A nanobody against an eL8-family ribosomal protein

We start with a 122-residue nanobody, modelled against a helical patch on its target, a ribosomal protein eL8/eL30/eS12/Gadd45 domain-containing protein from Oscillospiraceae. All the structures and binding outcomes here are computed, and none has been measured.

The starting design is: QLQLVESGGGLVQAGGSLRLSCTASGFLDIMGWFRQGPGKEREFVASIFSDDDTTYYADSVKGRFTISRDNAKNTLYLQMNSLKSEDTAVYYCATMGVKRTPGGILKLVFYWGKGTRVTVSS

The target is: MPVNKILSMLGLCRRAGRIQLGHDPVLESVRSGKARLVLLARDLSAHTAGGIQYAAQQMGIPVCVLSCTMEEMGAALGKYAGAAAVEDTGFANKLKTLCTDR

Numbering runs sequentially along each chain, with no antibody scheme. The binder's Ile30, Phe44 and Met96 gather around target Leu12, while its Asp29 and the backbone of its Val98 hydrogen-bond to target Ser8. On one flank, binder Phe34 and Phe110 lie against target Arg15, and binder Leu108 against target Gly11 and Ala76. On the other, binder Phe49, Asp51, Asp52 and Tyr56 meet the surface around target Lys94. Each variant makes one substitution in the parent sequence, meaning the best design so far, and only an improvement is carried forward.

We begin with Gly97 to Ala, where the binder's glycine just grazes target Ser8. In this variant, the binder's predicted hold on the target is weaker. Alanine makes the same faint contact, but binder Asp29 loses its hydrogen bond to that serine, and binder Phe49 comes off target Lys5. The added methyl may disturb how the loop sits.

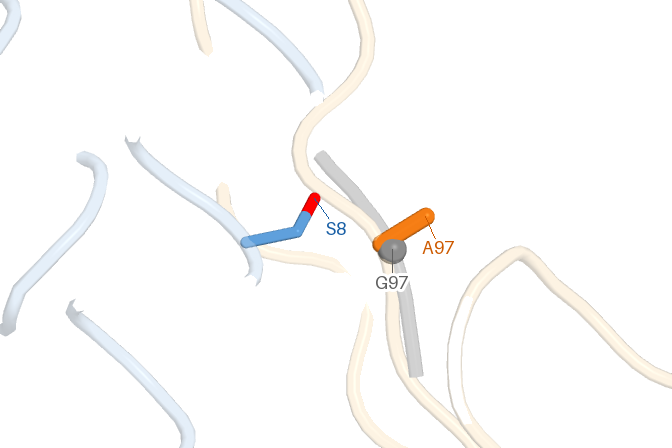
Gly97 to Ala beside target Ser8, with the old residue in gray, the new one in orange and the target in blue. In every panel, a dashed line is a polar contact in that particular model; only those that persist from model to model count as bonds in the text.

Next is Thr54 to Tyr, at a threonine that lightly touches target Lys94. Honestly, the mutant looks like a wash in the prediction. Tyrosine rests on the lysine and hydrogen-bonds to the backbone of target Gly90, but binder Asp51 loses its salt bridge to that same lysine. The gains and the loss may cancel.

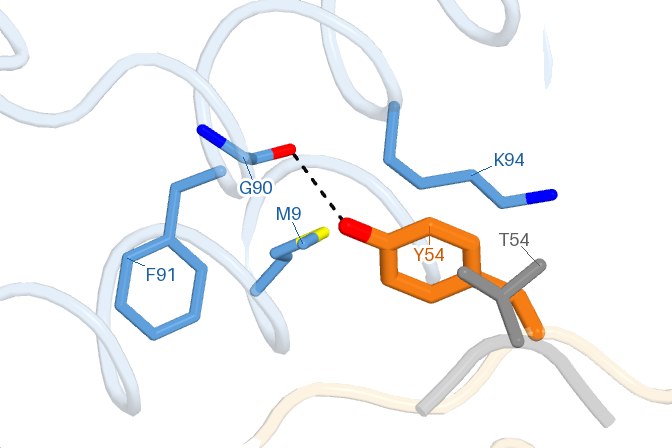
Thr54 to Tyr, with target Met9, Gly90, Phe91 and Lys94.

Arg100 to Thr replaces a long, charged side chain that only brushes target Glu72. Here the substitution keeps computed binding steady. Threonine is just as marginal, now near target Asn4, which suggests the charge contributes little.

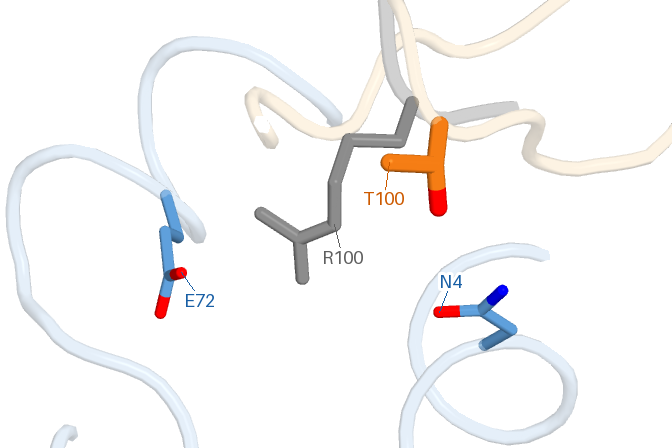
Arg100 to Thr, with target Asn4 and Glu72.

Ile105 to Val trims a side chain that skims target Glu71 and Ala75. Modelled against the target, this variant shows no real change in affinity. Valine keeps a light touch on target Ala75, and there is probably little packing here to lose.

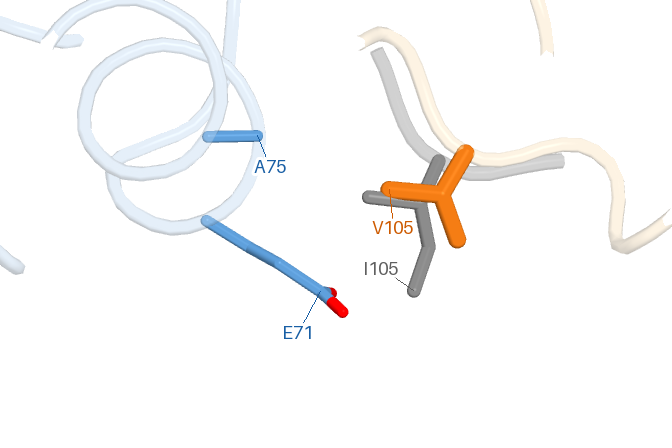
Ile105 to Val, with target Glu71 and Ala75.

We return to the binder's arginine near target Glu72 with Arg100 to Gln. This leaves the predicted hold, compared with the parent sequence, about as it was. Glutamine finds no lasting partner. Taken with the threonine result, that suggests a position outside the working interface.

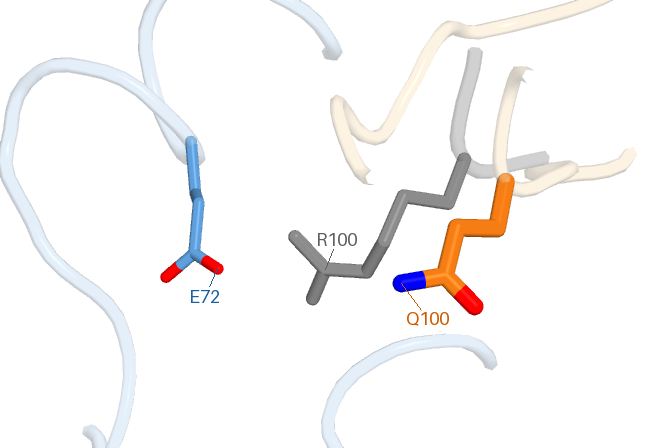
Arg100 to Gln, with target Glu72.

Now take Met96 to Ile, where the methionine lies against target Leu12. The substitution boosts predicted affinity, and this variant becomes the parent sequence. Isoleucine contacts both Ser8 and Leu12 of the target. Nearby, binder Leu108 gains a backbone-to-backbone hydrogen bond with target Ala76, and binder Trp112 settles against target Arg15. A shorter, more rigid hydrophobic side chain may let the whole loop seat better.

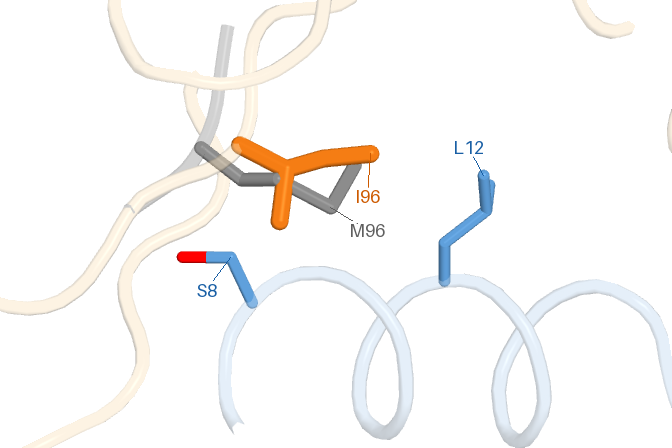
Met96 to Ile, with target Ser8 and Leu12.

Ile30 to Tyr puts an aromatic ring where the isoleucine nestles among target Ser8, Met9 and Leu12. In this variant, the modelled hold is weaker. Tyrosine keeps those contacts and adds a hydrogen bond to the backbone of target Lys5. But binder Phe44 comes off target Leu12, binder Tyr56 comes off target Met9, and binder Leu108 loses its backbone bond. The ring probably props the surfaces apart.

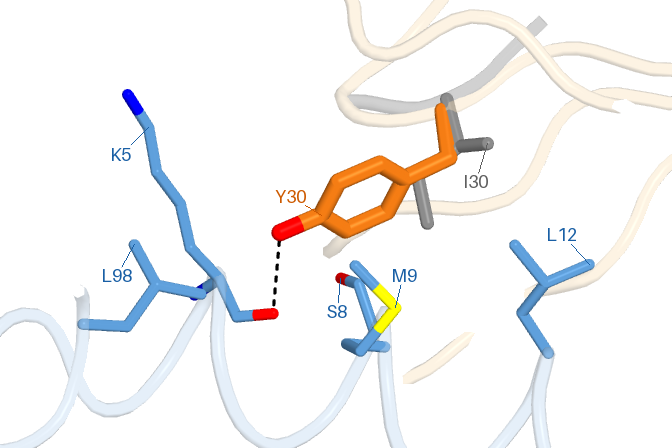
Ile30 to Tyr, with target Lys5, Ser8, Met9 and Leu12.

Asp51 to Tyr replaces an acid that forms salt bridges with target Lys5 and Lys94. Honestly, the prediction looks like a draw. Tyrosine leans on target Lys5, and binder Phe49 picks up target Met9 and Leu98, while binder Leu108 loses its backbone bond to target Ala76. New packing may roughly pay for the lost polar contacts.

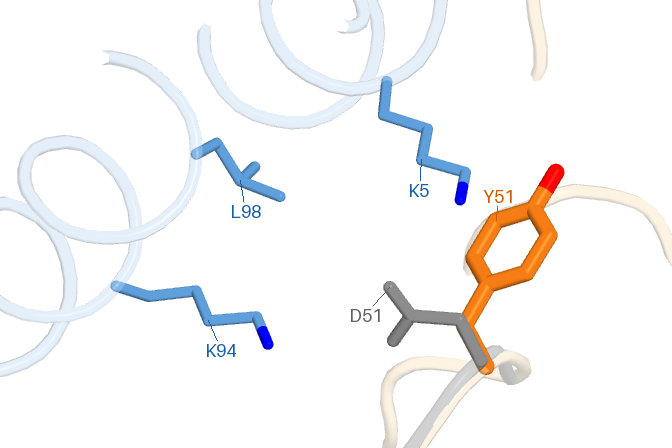
Asp51 to Tyr, with target Lys5, Lys94 and Leu98.

Phe110 to Asp exchanges a ring, currently resting on target Gly11 and Arg15, for a small acid. Here the substitution raises predicted binding, and it joins Ile96 in the parent sequence. Aspartate forms a salt bridge with the arginine, although binder Asp51 loses its bridge to target Lys94. From this position, the positively charged arginine seems better served by an opposite charge than by a ring.

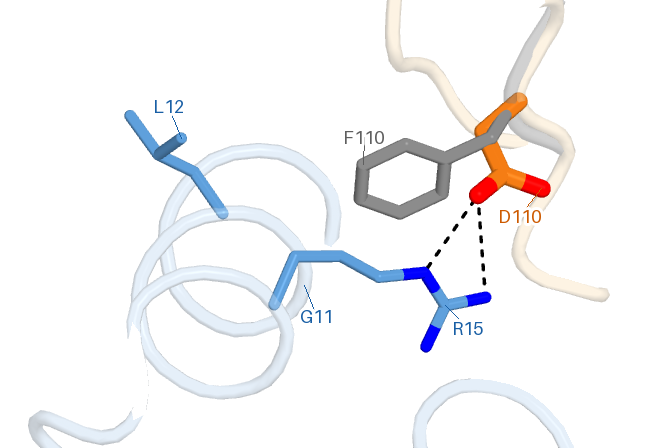
Phe110 to Asp, with target Gly11, Leu12 and Arg15.

Across the interface we have Phe49 to Met, where the ring lies along target Lys5 and Lys94. For this variant, the calculation gives essentially no change in affinity. Methionine contacts target Met9 instead, so one hydrophobic contact apparently stands in for another.

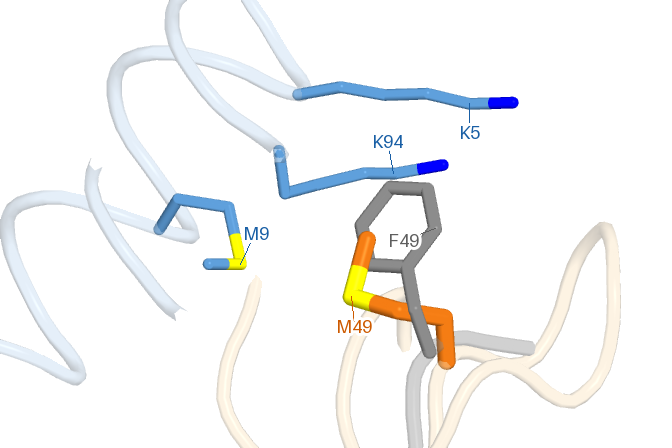
Phe49 to Met, with target Lys5, Met9 and Lys94.

Val98 to Ile adds a carbon to a residue that sits against target Leu7 and Ser8 and hydrogen-bonds to the serine through its backbone. This leaves the predicted hold looser than in the parent sequence. Isoleucine makes the same contacts, so they don't explain the loss.

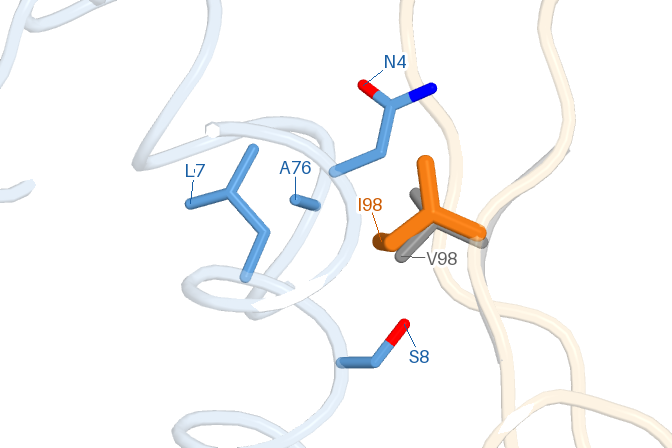
Val98 to Ile, with target Asn4, Leu7, Ser8 and Ala76.

Phe49 to Ala puts a methyl in place of the ring beside target Lys5 and Lys94. The substitution compromises computed affinity. Alanine has no consistent contact with the target. Since methionine is tolerated, the position probably needs enough nonpolar length to reach across, whether aromatic or not.

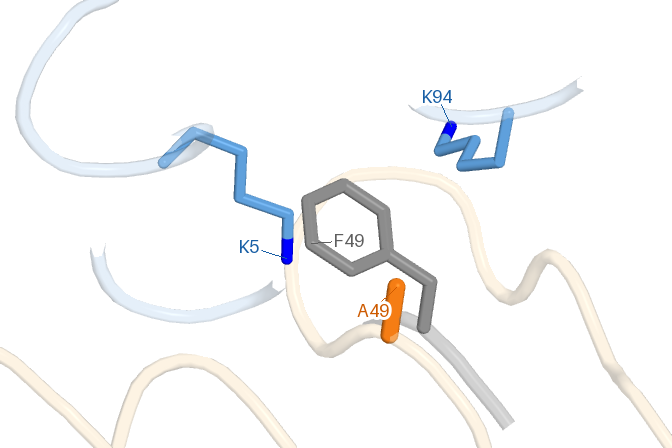
Phe49 to Ala, with target Lys5 and Lys94.

With Gly97 to Leu, we revisit the binder's glycine at the edge of target Ser8. In this variant, the predicted hold is far weaker. Leucine itself hardly meets the serine, and binder Asp29 and Ile30 both lose their contacts with it. Binder Asp51 regains target Lys94 and binder Ile96 reaches target Gly11, without making up the difference. The penalty grows from alanine to leucine, which suggests that a side chain here crowds the neighboring loop.

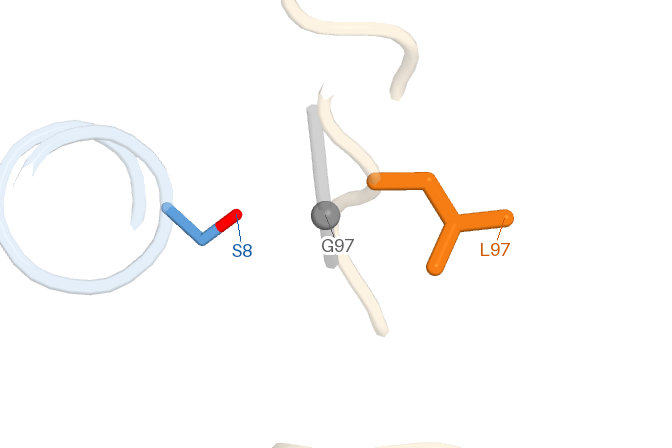
Gly97 to Leu, with target Ser8.

Asp110 to Glu lengthens the acid paired with target Arg15. Honestly, this mutant looks like a wash in the model. Glutamate keeps the salt bridge and also lies against the arginine. The charge seems to matter more than the exact reach, and aspartate stays.

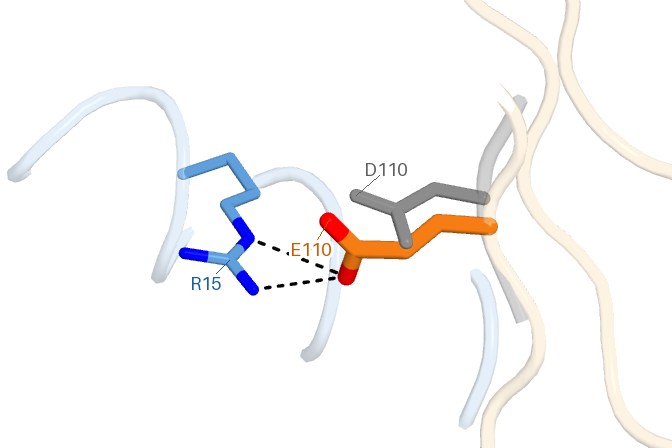
Asp110 to Glu, with target Arg15.

Next comes Ile96 to Trp, at an isoleucine that now touches target Leu12 and Arg15. Here the substitution sharply lowers predicted binding. Tryptophan keeps both partners and hydrogen-bonds to the backbone of target Ser8. Around it, though, binder Ile30, Phe34 and Leu108 lose their packing with target Met9, Leu12 and Gly11, respectively. The center of the interface probably has room for methionine or isoleucine but too little for an indole ring.

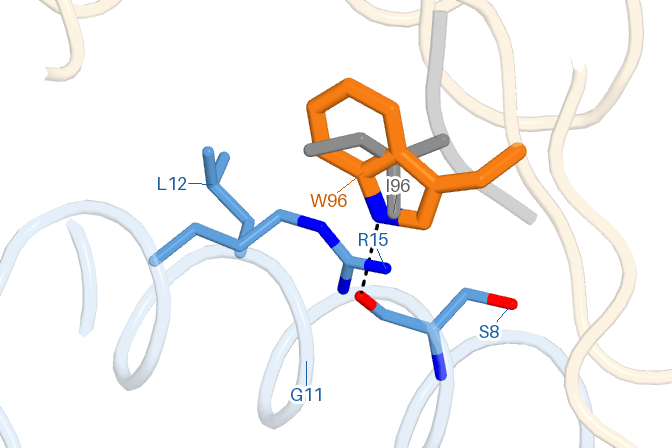
Ile96 to Trp, with target Ser8, Gly11, Leu12 and Arg15.

Phe49 to Leu gives us a branched aliphatic side chain where the ring meets target Lys5 and Lys94. Modelled against the target, the variant has about the same affinity. Leucine contacts target Met9 and Lys94, while binder Val98 loses its backbone hydrogen bond to target Ser8. Like methionine, leucine appears large enough to do the ring's job.

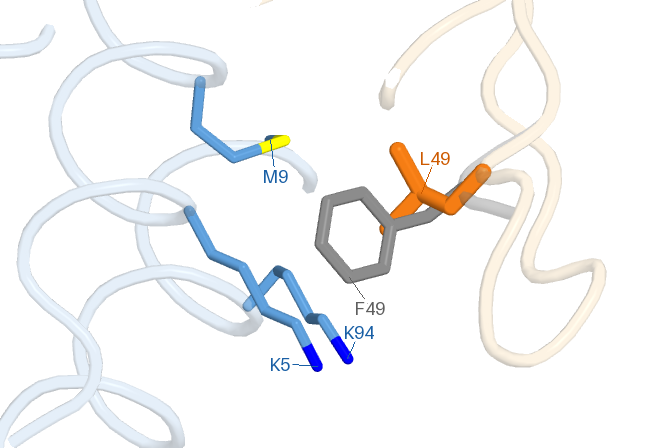
Phe49 to Leu, with target Lys5, Met9 and Lys94.

Tyr56 to Lys brings a flexible, positive side chain to where the tyrosine lies across target Met9, Gly90, Phe91 and Lys94. This leaves the expected hold far looser than in the parent sequence. The variant can't be placed on the target with confidence, so we have no new contacts to read. Losing the ring's broad packing, and putting a positive charge near a target lysine, are both plausible causes.

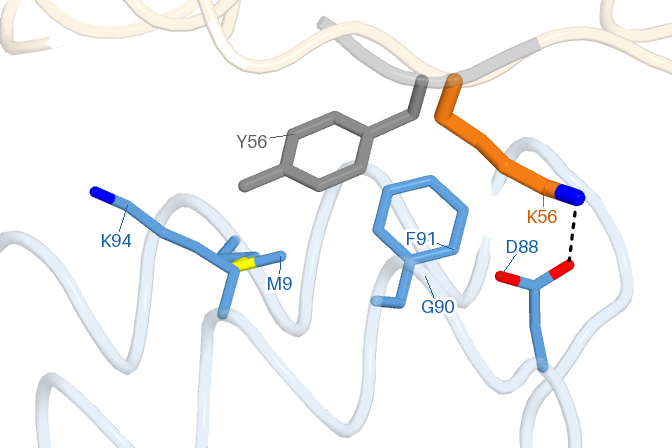
Tyr56 to Lys, with target Met9, Gly90, Phe91 and Lys94.

Now consider Leu108 to Tyr. The leucine fits against target Gly11 and Ala76, and its backbone hydrogen-bonds to that of the alanine. The substitution compromises predicted affinity. Tyrosine keeps the packing and adds contact with target Arg15, including a hydrogen bond, but the backbone bond is gone. Accommodating the ring may pull the two main chains out of alignment.

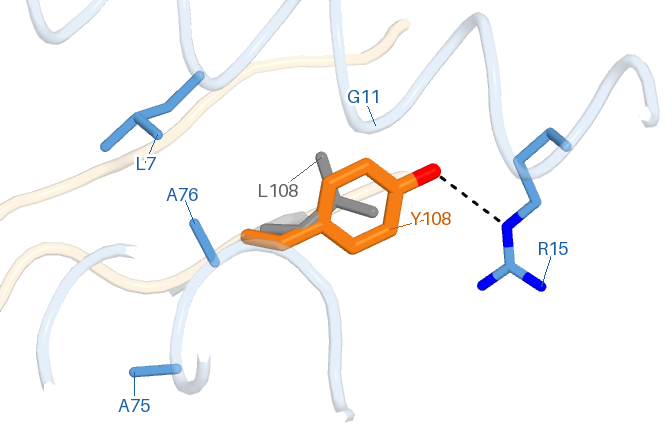
Leu108 to Tyr, with target Gly11, Arg15 and Ala76.

Leu108 to Val shortens that same side chain over target Gly11 and Ala76. In this variant, the predicted hold is stronger, and it becomes the parent sequence. Valine preserves the packing and the backbone bond and also reaches target Leu7, although binder Val98 loses its backbone bond to target Ser8. A compact side chain probably fits more closely against such small target residues.

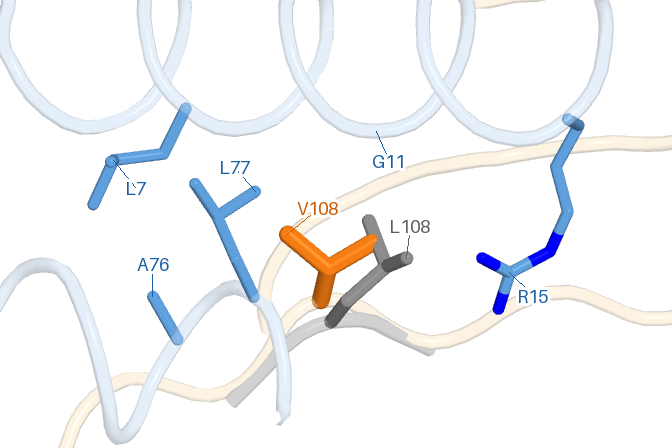
Leu108 to Val, with target Leu7, Gly11, Arg15 and Ala76.

That gives us the best design overall, carrying Met96 to Ile, Phe110 to Asp and Leu108 to Val. It is predicted to bind far better than the starting design, and its interface is modelled with confidence.

Its sequence is: QLQLVESGGGLVQAGGSLRLSCTASGFLDIMGWFRQGPGKEREFVASIFSDDDTTYYADSVKGRFTISRDNAKNTLYLQMNSLKSEDTAVYYCATIGVKRTPGGILKVVDYWGKGTRVTVSS

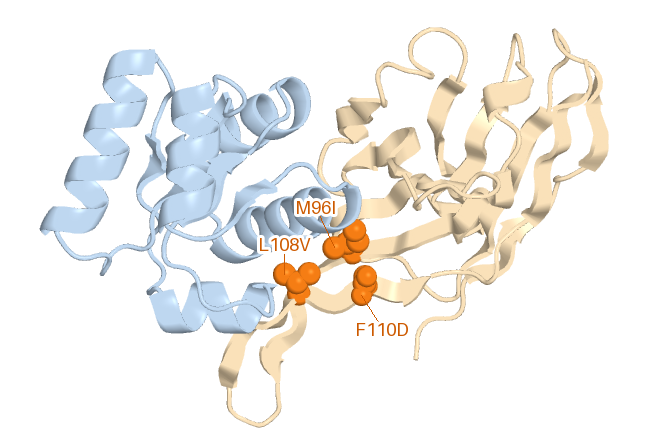
The final complex, with the target in pale blue, the binder in pale orange and the side chains that differ from the start as orange spheres.

So what does this target want from a binder? Over the target helix running from Leu7 through Leu12, the predictions favor compact, branched hydrophobic side chains: the binder's Ile30, Ile96, Val98 and Val108, the last also pairing its backbone with target Ala76. They favor an acid at binder position 110, either aspartate or glutamate, opposite target Arg15. On the other flank, they favor keeping binder Tyr56 over target Gly90 and Phe91, though only lysine is compared with it, and a sizeable hydrophobic residue at binder position 49. Binder positions 51, 54, 100 and 105 tolerate the substitutions we have seen.

The predictions argue against adding a side chain at binder Gly97, lengthening Val98 to isoleucine, shrinking Phe49 to alanine, or putting large aromatic rings at positions 30, 96 and 108. Each of those rings makes a new hydrogen bond while existing contacts give way, so on this surface the predictions favor a close overall fit above an extra bond from a bulky side chain.